# Substitutions in an antibody Fv against a clostridial DUF4879 protein

A loop tyrosine of the target, a DUF4879 domain-containing protein from Clostridia, lies against neighbouring CDR-H3 side chains of the starting antibody Fv. All structures and outcomes here are computed predictions, untested by experiment.

Target sequence: MTVGSVSFAAPAAPLTDVMVYAVGSEQYGQYEYLDYDQIRTVEDHGGDPFYIVTADYGYSRQSSRIAKLNGIKLDYIGTEDIDTNGDSIVDVFLHYWDASGQTGGEFTYQATSENAPWNTYSDSIIIR

Starting Fv: VH: EVQLEQSGAELMKPGASVKISCKATGYSSKLDPLEWIKQRPGHSLEWIGEIHAVLDLTYYNEKVKGKVTFTADASSNTAYMQLSSLTSEDSAVYYCARVFLGLQYWGQGTTLTVSS VL: DIELTQSPATLSVTPGDSVSLSCRASQSVEKMLHWYQQKSHESPRLLIKYASKSTSGIPSRFSGSGSGTDFTLSINSVETEDFGVYFCQQGKSGQKTFGGGTKLDIK

A model of the two together, with the target as the first chain:
Amino acid sequence: MTVGSVSFAAPAAPLTDVMVYAVGSEQYGQYEYLDYDQIRTVEDHGGDPFYIVTADYGYSRQSSRIAKLNGIKLDYIGTEDIDTNGDSIVDVFLHYWDASGQTGGEFTYQATSENAPWNTYSDSIIIR
Amino acid sequence: EVQLEQSGAELMKPGASVKISCKATGYSSKLDPLEWIKQRPGHSLEWIGEIHAVLDLTYYNEKVKGKVTFTADASSNTAYMQLSSLTSEDSAVYYCARVFLGLQYWGQGTTLTVSS
Amino acid sequence: DIELTQSPATLSVTPGDSVSLSCRASQSVEKMLHWYQQKSHESPRLLIKYASKSTSGIPSRFSGSGSGTDFTLSINSVETEDFGVYFCQQGKSGQKTFGGGTKLDIK
């Protein structure tokens, strides 16, 4: 850190999309990674543990992140920061959601950009 | 039941390269993700990286970039870690592991000794 | 890289004692922190995931707490098979790191 100057941080990149990235559970025994346009999991999921991972492309407002399984809000576990191209700038955020003890169903996720233009993005998947 | 079997101990000279294998046996399962961990004697565990063979993705600890290469052979359920330009700092036990949400499989470790 | 500092470096106890092991992160890792045990001449094993969640097959005397930068592994009534080294690991960054470890020794 340099002494004697103040720099403003670069503005955080706005959120440009979200997706359901992966589903992992005791029943399957590992994570199933999902394609961008996938509408259903290939594998059956459920049990304890049972985690669902969503990806934000850009910065979302924490209070705007809503993950639901069968219409019931899931608890947030934490976020993994991903630098997809190795330039030391985090550009994807993986949010982990706890569905443990449940079985499959309709999962929905939405989030709103932290910065202008404040768009809301959503994605969903049927978990078998 | 899945088992991870690593190749045997290696004694190498500085400047050489070595390839350590990790073979999954037992019931049919993917090697994804498979992690590699280094432990020098009397030191902590060091995460080297992971390979997602089905997704064709590798992640390396930036401290080992250029020294370590991960590959996998899906037909034999075997993952490999190659270390190049060996120095005495590479002397360690190397583990492969698949750790997922409380289901965990560890290789027995491969001891690498680099001496002049 | 996110640095993890474990304390104490060594903890000497008598079986039956209850102990707490500390892990402190250089920046917030939220709940993306995991605890491993390694006994002498064995591979490591995962004890606690995501700060506080139990792992199948791990005795209930092991528990974890914390969020952000300060984390604790608790062992209620230490047993003789618990002696060994305990490591924390963060999964917040794609550059995963381990702490330096705490050695649990018999007094």
């Amino acid at each position: 850190m340099t002494v004697g100057s103040v720099s403003f941080a670069a503005p955080a990149a706005p959120l440009t999309d979200v997706m359901v990235y992966a589903v992992g559970s005791e029943q399957y025994g590992q994570y199933e990674y999902l394609d961008y346009d996938q509408i259903r999991t290939v594998e059956d999921h459920g049990g304890d543990p049972f985690y669902i991972v969503t990806a934000d492309y850009g910065y979302s407002r924490q209070s705007s992140r809503i993950a639901k399984l069968n219409g019931i809000k899931l608890d947030y576990i934490g976020t993994e920061d991903i630098d997809t191209n190795g330039d030391s700038i985090v550009d994807v955020f993986l949010h982990y959601w706890d569905a443990s003890g449940q079985t499959g169903g309709e999962f929905t996720y939405q989030a709103t950009s932290e910065n202008a233009p404040w768009n809301t993005y959503s994605d969903s998947i049927i978990i078998r | 039941e899945v088992q991870l079997e690593q190749s045997g101990a290696e004694l190498m000279k500085p400047g050489a390269s070595v390839k350590i294998s990790c073979k999954a046996t037992g019931y049919s399962s993917k090697l994804d993700p498979l992690e590699w961990i280094k432990q020098r004697p009397g030191h902590s565990l060091e995460w080297i990286g992971e390979i997602h063979a089905v997704l064709d993705l590798t992640y390396y600890n930036e401290k080992v970039k250029g020294k370590v290469t991960f590959t996998a052979d899906a037909s034999s359920n075997t993952a490999y870690m190659q270390l190049s330009s060996l120095t005495s700092e590479d002397s360690a036990v190397y583990y492969c592991a698949r750790v997922f949400l409380g289901l965990q499989y560890w290789g027995q470790g491969t001891t690498l000794t680099v001496s002049s | 890289d996110i640095e993890l500092t474990q304390s104490p470096a060594t903890l000497s106890v008598t079986p039956g004692d209850s102990v707490s092991l500390s892990c402190r992160a250089s920046q917030s890792v939220e709940k993306m922190l995991h605890w491993y045990q390694q006994k002498s001449h064995e591979s490591p094993r995962l004890l606690i995931k995501y700060a506080s969640k139990s792992t199948s097959g791990i005795p209930s005397r092991f528990s974890g707490s914390g969020s952000g930068t300060d984390f604790t592994l608790s062992i209620n009534s230490v047993e003789t098979e618990d002696f060994g080294v305990y490591f924390c690991q963060q999964g917040k960054s794609g550059q995963k790191t381990f702490g330096g470890g705490t050695k649990l020794d018999i007094k």

Heavy- and light-chain residues carry the prefixes H: and L:, target residues have none, and numbering is sequential along each chain. Initially, the heavy chain covers that tyrosine, Tyr31, and its surroundings, while the light chain runs along Tyr76 to Asp81. Each variant is built on and compared with the template, the best design up to that point.

## L:G94K

Should the binder carry L:G94K, its predicted affinity rises. In CDR-L3, glycine only grazes Glu80 and Asp81. Lysine forms a salt bridge with Glu80, makes a backbone hydrogen bond with Asp81 and packs against Ile82. A long, positive side chain appears to suit this acidic strand, and the variant becomes the template.

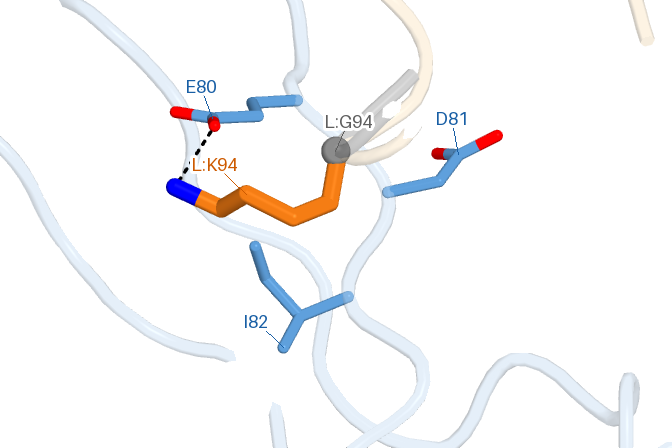
L:G94K beside Glu80, Asp81 and Ile82, with the old side chain gray, the new one orange and target residues blue. Only one of the repeated predictions is pictured each time, with dashes for its possible hydrogen bonds; the text counts only contacts that most of the models share.

## H:L55T + L:Y50K

With H:L55T + L:Y50K in place, the binder is predicted to fall far short of the template, which is kept. H:Leu55 in CDR-H2 normally rests on Tyr33, and L:Tyr50 in CDR-L2 on Tyr51 and Ile77. The variant cannot be placed reliably on the target. Lost hydrophobic packing is a plausible cause, though either substitution could be responsible.

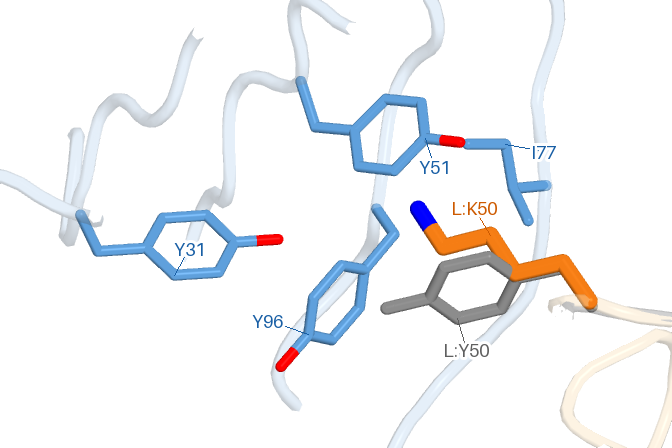
L:Y50K, overlaid on the template's pose, near Tyr31, Tyr51, Ile77 and Tyr96.

## H:K30D + L:E30K

When H:K30D + L:E30K is introduced, modelled binding declines sharply, and the template stands. In CDR-H1, H:Lys30 only skims Tyr28 and Gln30, whereas L:Glu30 in CDR-L1 hydrogen-bonds to Tyr76 and the Thr79 backbone. The variant's binding mode is uncertain. Lysine cannot accept hydrogen bonds as glutamate does, which may matter, but the two charge reversals are not separated.

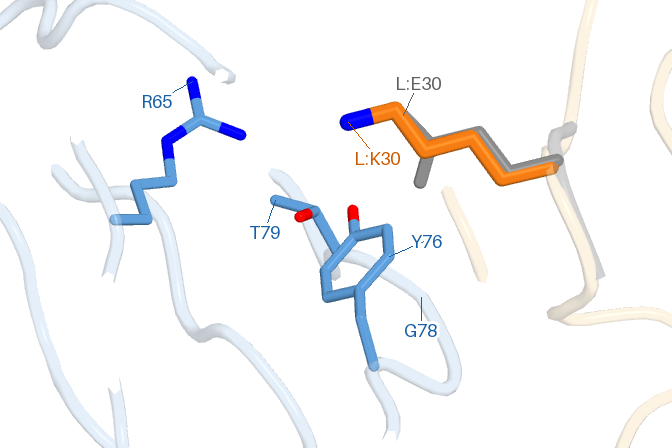
L:E30K, overlaid on the template's pose, near Arg65, Tyr76, Gly78 and Thr79.

## H:L103I + L:S93I

Should the binder carry H:L103I + L:S93I, its expected affinity falls, so neither is retained. In CDR-H3, H:Leu103 packs against Gly29, a contact isoleucine does not keep. L:93 in CDR-L3 merely brushes Asp81 as either residue. H:Leu101 also loses Gln30, and L:Lys94 loses Ile82, suggesting that one or both β-branched side chains disturb their loops.

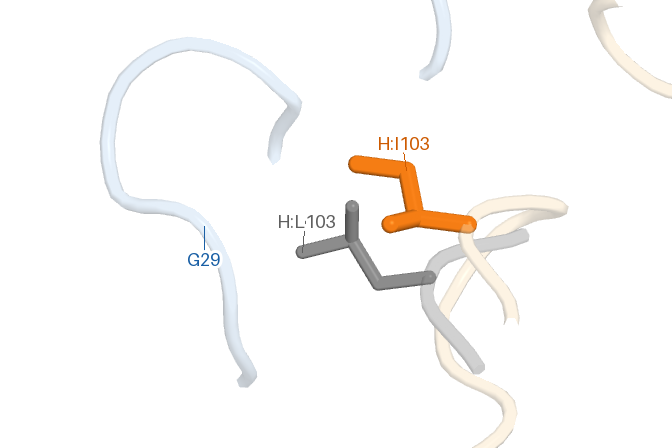
H:L103I beside Gly29.

## H:F100Y + H:L101F

With H:F100Y + H:L101F in place, the binder is predicted to outperform the template and replaces it. In CDR-H3, H:100 shifts from Tyr31 to Gly29 and Gln30, while H:Leu103 leaves Gly29. H:Phe101 keeps leucine's contacts with Gly24, Ser25, Tyr31, Pro49 and Tyr51, but not Gln30. Its broad ring may fit this tyrosine-lined surface better, although the gain belongs to the pair.

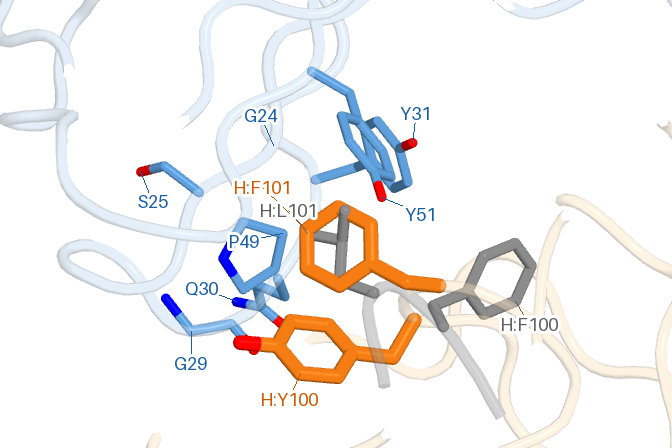
H:F100Y + H:L101F with Gly24, Ser25, Gly29, Gln30, Tyr31, Pro49 and Tyr51.

## H:S28D

When H:S28D is introduced, computed binding holds steady, and the template is unchanged. Neither serine nor aspartate at this CDR-H1 position touches the target consistently. Elsewhere, L:Lys53 gains packing on Tyr51, without evident benefit.

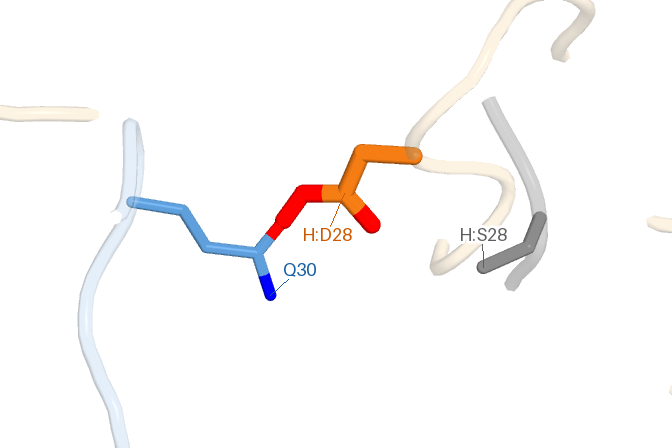
H:S28D near Gln30, with the template overlaid on the variant's pose.

## H:D32N

Should the binder carry H:D32N, its predicted affinity stays about level, so aspartate remains. H:Asp32 in CDR-H1 only grazes Tyr33, while asparagine packs against Gln30 and hydrogen-bonds to it. The two amides are compatible partners, but a new bond may merely replace one made with water.

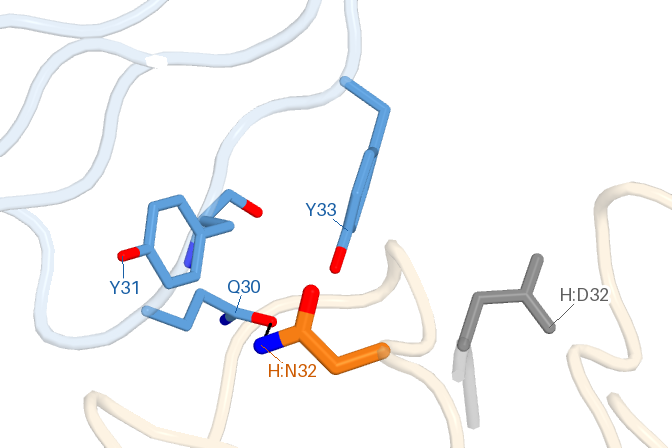
H:D32N near Gln30, Tyr31 and Tyr33.

## H:S29T

With H:S29T in place, the modelled binder roughly matches the template, which is retained. Neither residue at this CDR-H1 position makes a lasting target contact, so the added methyl group probably has little to act on.

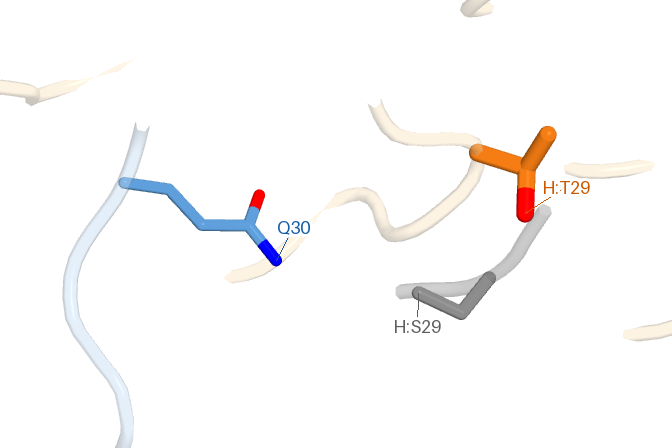
H:S29T near Gln30.

## H:Y100L

When H:Y100L is introduced, predicted binding declines steeply, and tyrosine stays. Leucine packs against Tyr31 instead of Gly29 and Gln30, while H:Phe101 picks up Gln30. A flat ring can lie close to the exposed backbone at a glycine, which a shorter, branched side chain probably covers poorly.

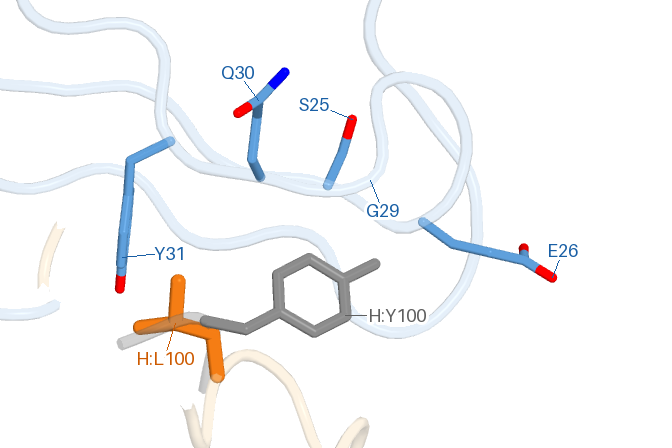
H:Y100L near Ser25, Glu26, Gly29, Gln30 and Tyr31.

## H:Y59I

Should the binder carry H:Y59I, its expected affinity falls sharply, and the substitution is dropped. H:Tyr59 in CDR-H2 makes only glancing contact with Ile82, and isoleucine makes no stable contact. H:Arg98 loses a hydrogen bond to Gln30, while H:Phe101, L:Glu30 and L:Tyr50 gain packing. These changes do not readily explain so large a decline.

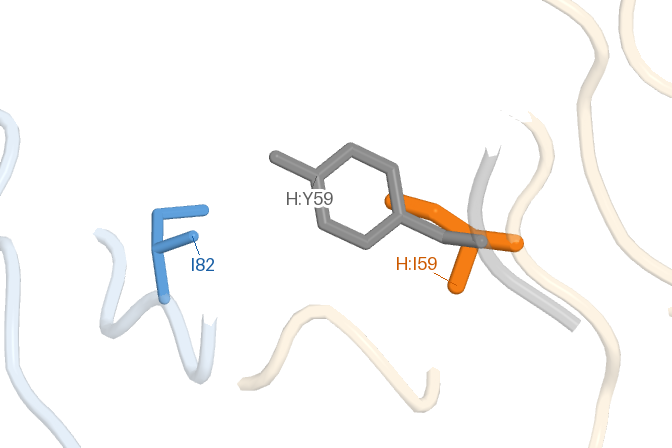
H:Y59I near Ile82.

## H:S28D + H:V99D

With H:S28D + H:V99D in place, the binder is predicted to surpass the template, and both substitutions are carried forward. Neither original residue holds a target contact. H:Asp28 now packs against Gln30 and hydrogen-bonds to it, while H:Asp99 in CDR-H3 just reaches Tyr31. H:Tyr100 gains packing on Tyr31, H:Phe101 a backbone hydrogen bond to it, and L:Lys53 packing on Tyr51. Because H:S28D alone is neutral, H:V99D appears necessary, perhaps reseating the loops alone or with its partner.

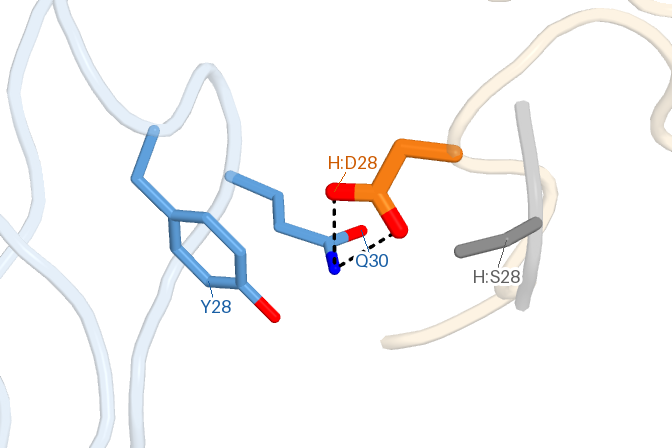
H:S28D near Tyr28 and Gln30, with the preceding template overlaid on the variant's pose.

## H:V54G

When H:V54G is introduced, modelled binding improves, making this variant the template. Neither residue at this CDR-H2 position engages the target. In CDR-H1, however, H:Tyr27 gains packing on Gln30, H:Asp28 a backbone hydrogen bond to it, and H:Asp32 a further hydrogen bond to the same residue. Removing the valine side chain may give CDR-H1 room to settle.

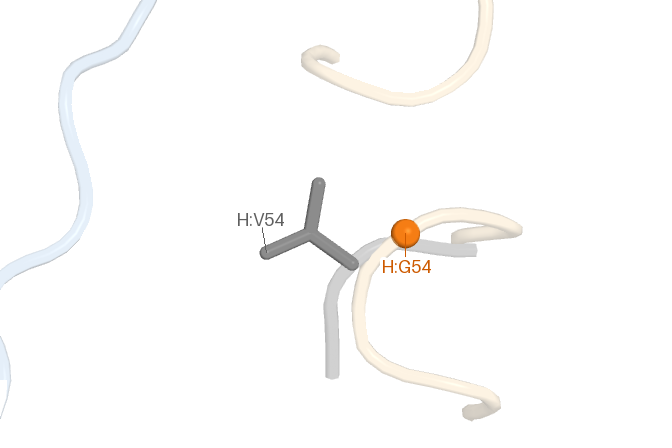
H:V54G, with no target residue close enough to draw.

## H:D32S + H:R98S

Should the binder carry H:D32S + H:R98S, its predicted affinity falls, so the template is kept. H:Asp32 packs against Gln30 and Tyr31 and hydrogen-bonds to the former and the latter's backbone, whereas serine only skims Gln30. In CDR-H3, H:Ser98 lacks arginine's hydrogen bond to the Gly29 backbone. H:Tyr27, H:Asp28 and H:Pro33 also lose contacts, although H:Phe101 gains some. The serines seem too short to sustain this network, but their individual costs are unknown.

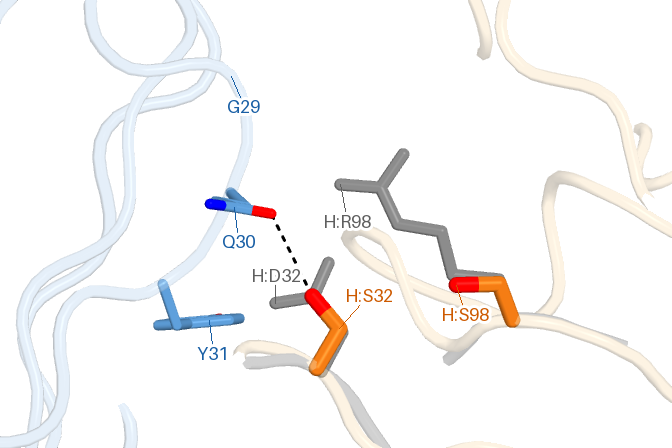
H:D32S + H:R98S near Gly29, Gln30 and Tyr31.

## H:Y100F + H:F101L

With H:Y100F + H:F101L in place, the binder is expected to underperform the template, and this reversion is discarded. H:Phe100 still packs against the loop but lacks tyrosine's hydrogen bonds to the Ser25 and Gln30 backbones. H:Leu101 keeps Tyr31 and Tyr51 and gains Pro49, but loses Gly24 and Tyr96. L:Lys49 and L:Lys53 also leave Tyr51. The missing hydroxyl, the smaller side chain at H:101, or both may be responsible.

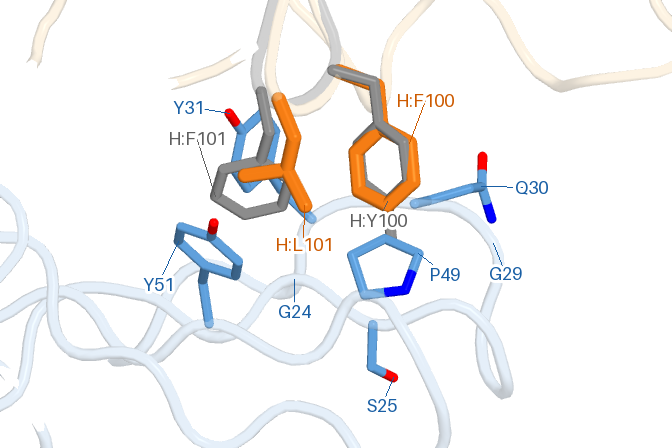
H:Y100F + H:F101L with Gly24, Ser25, Gly29, Gln30, Tyr31, Pro49 and Tyr51.

## H:Y100H

When H:Y100H is introduced, computed binding declines, and tyrosine is retained. Histidine packs against Gly29 and hydrogen-bonds to its backbone but gives up Gly24, Ser25, Gln30 and Tyr31. H:Tyr27, H:Asp28 and H:Asp32 lose interactions with Gln30, though H:Phe101 gains packing. Like leucine, histidine seems too small to span this site.

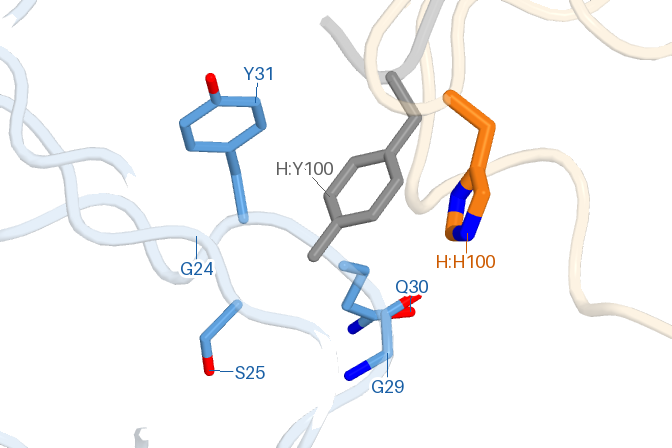
H:Y100H near Gly24, Ser25, Gly29, Gln30 and Tyr31.

## Overall design and target preferences

The best design carries H:S28D + H:V54G + H:V99D + H:F100Y + H:L101F + L:G94K. It is predicted to bind far better than the starting Fv, with a confidently modelled interface.

Final Fv: VH: EVQLEQSGAELMKPGASVKISCKATGYDSKLDPLEWIKQRPGHSLEWIGEIHAGLDLTYYNEKVKGKVTFTADASSNTAYMQLSSLTSEDSAVYYCARDYFGLQYWGQGTTLTVSS VL: DIELTQSPATLSVTPGDSVSLSCRASQSVEKMLHWYQQKSHESPRLLIKYASKSTSGIPSRFSGSGSGTDFTLSINSVETEDFGVYFCQQGKSKQKTFGGGTKLDIK

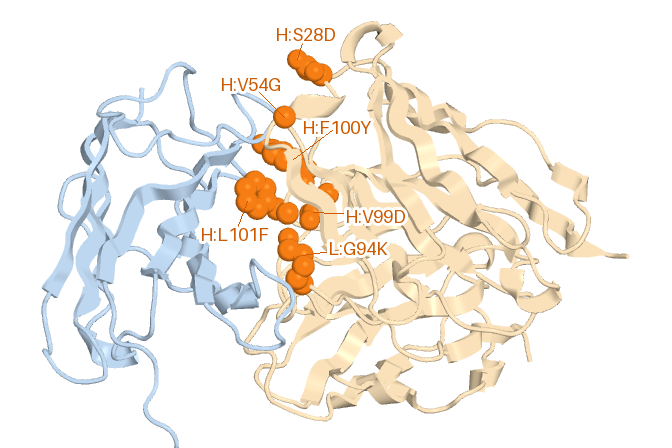
The final complex, with the target pale blue, the binder pale orange and side chains that differ from the start as orange spheres.

Around Gly29, Gln30 and Tyr31, the predictions favor large aromatics and polar partners. H:Tyr100 covers the loop and bonds to backbone, H:Phe101 reaches Tyr51 and Tyr96, and H:Asp28, H:Asp32 and H:Arg98 supply hydrogen bonds. H:Asp99 and H:Gly54 appear to help indirectly.

Along the strands, the favored design places L:Lys92 against Asp81, L:Lys94 against Glu80 and L:Lys53 against Asp98. L:Glu30 bonds to Tyr76 and Thr79, while L:Met32 and L:Tyr50 provide hydrophobic packing. Of these positions, only L:94 is tested alone.

The predictions disfavor leucine or histidine at H:100 and isoleucine at H:59. They also disfavor, in pairs, serines at H:32 and H:98, isoleucines at H:103 and L:93, charge reversals at H:30 and L:30, and polar replacements for H:Leu55 and L:Tyr50.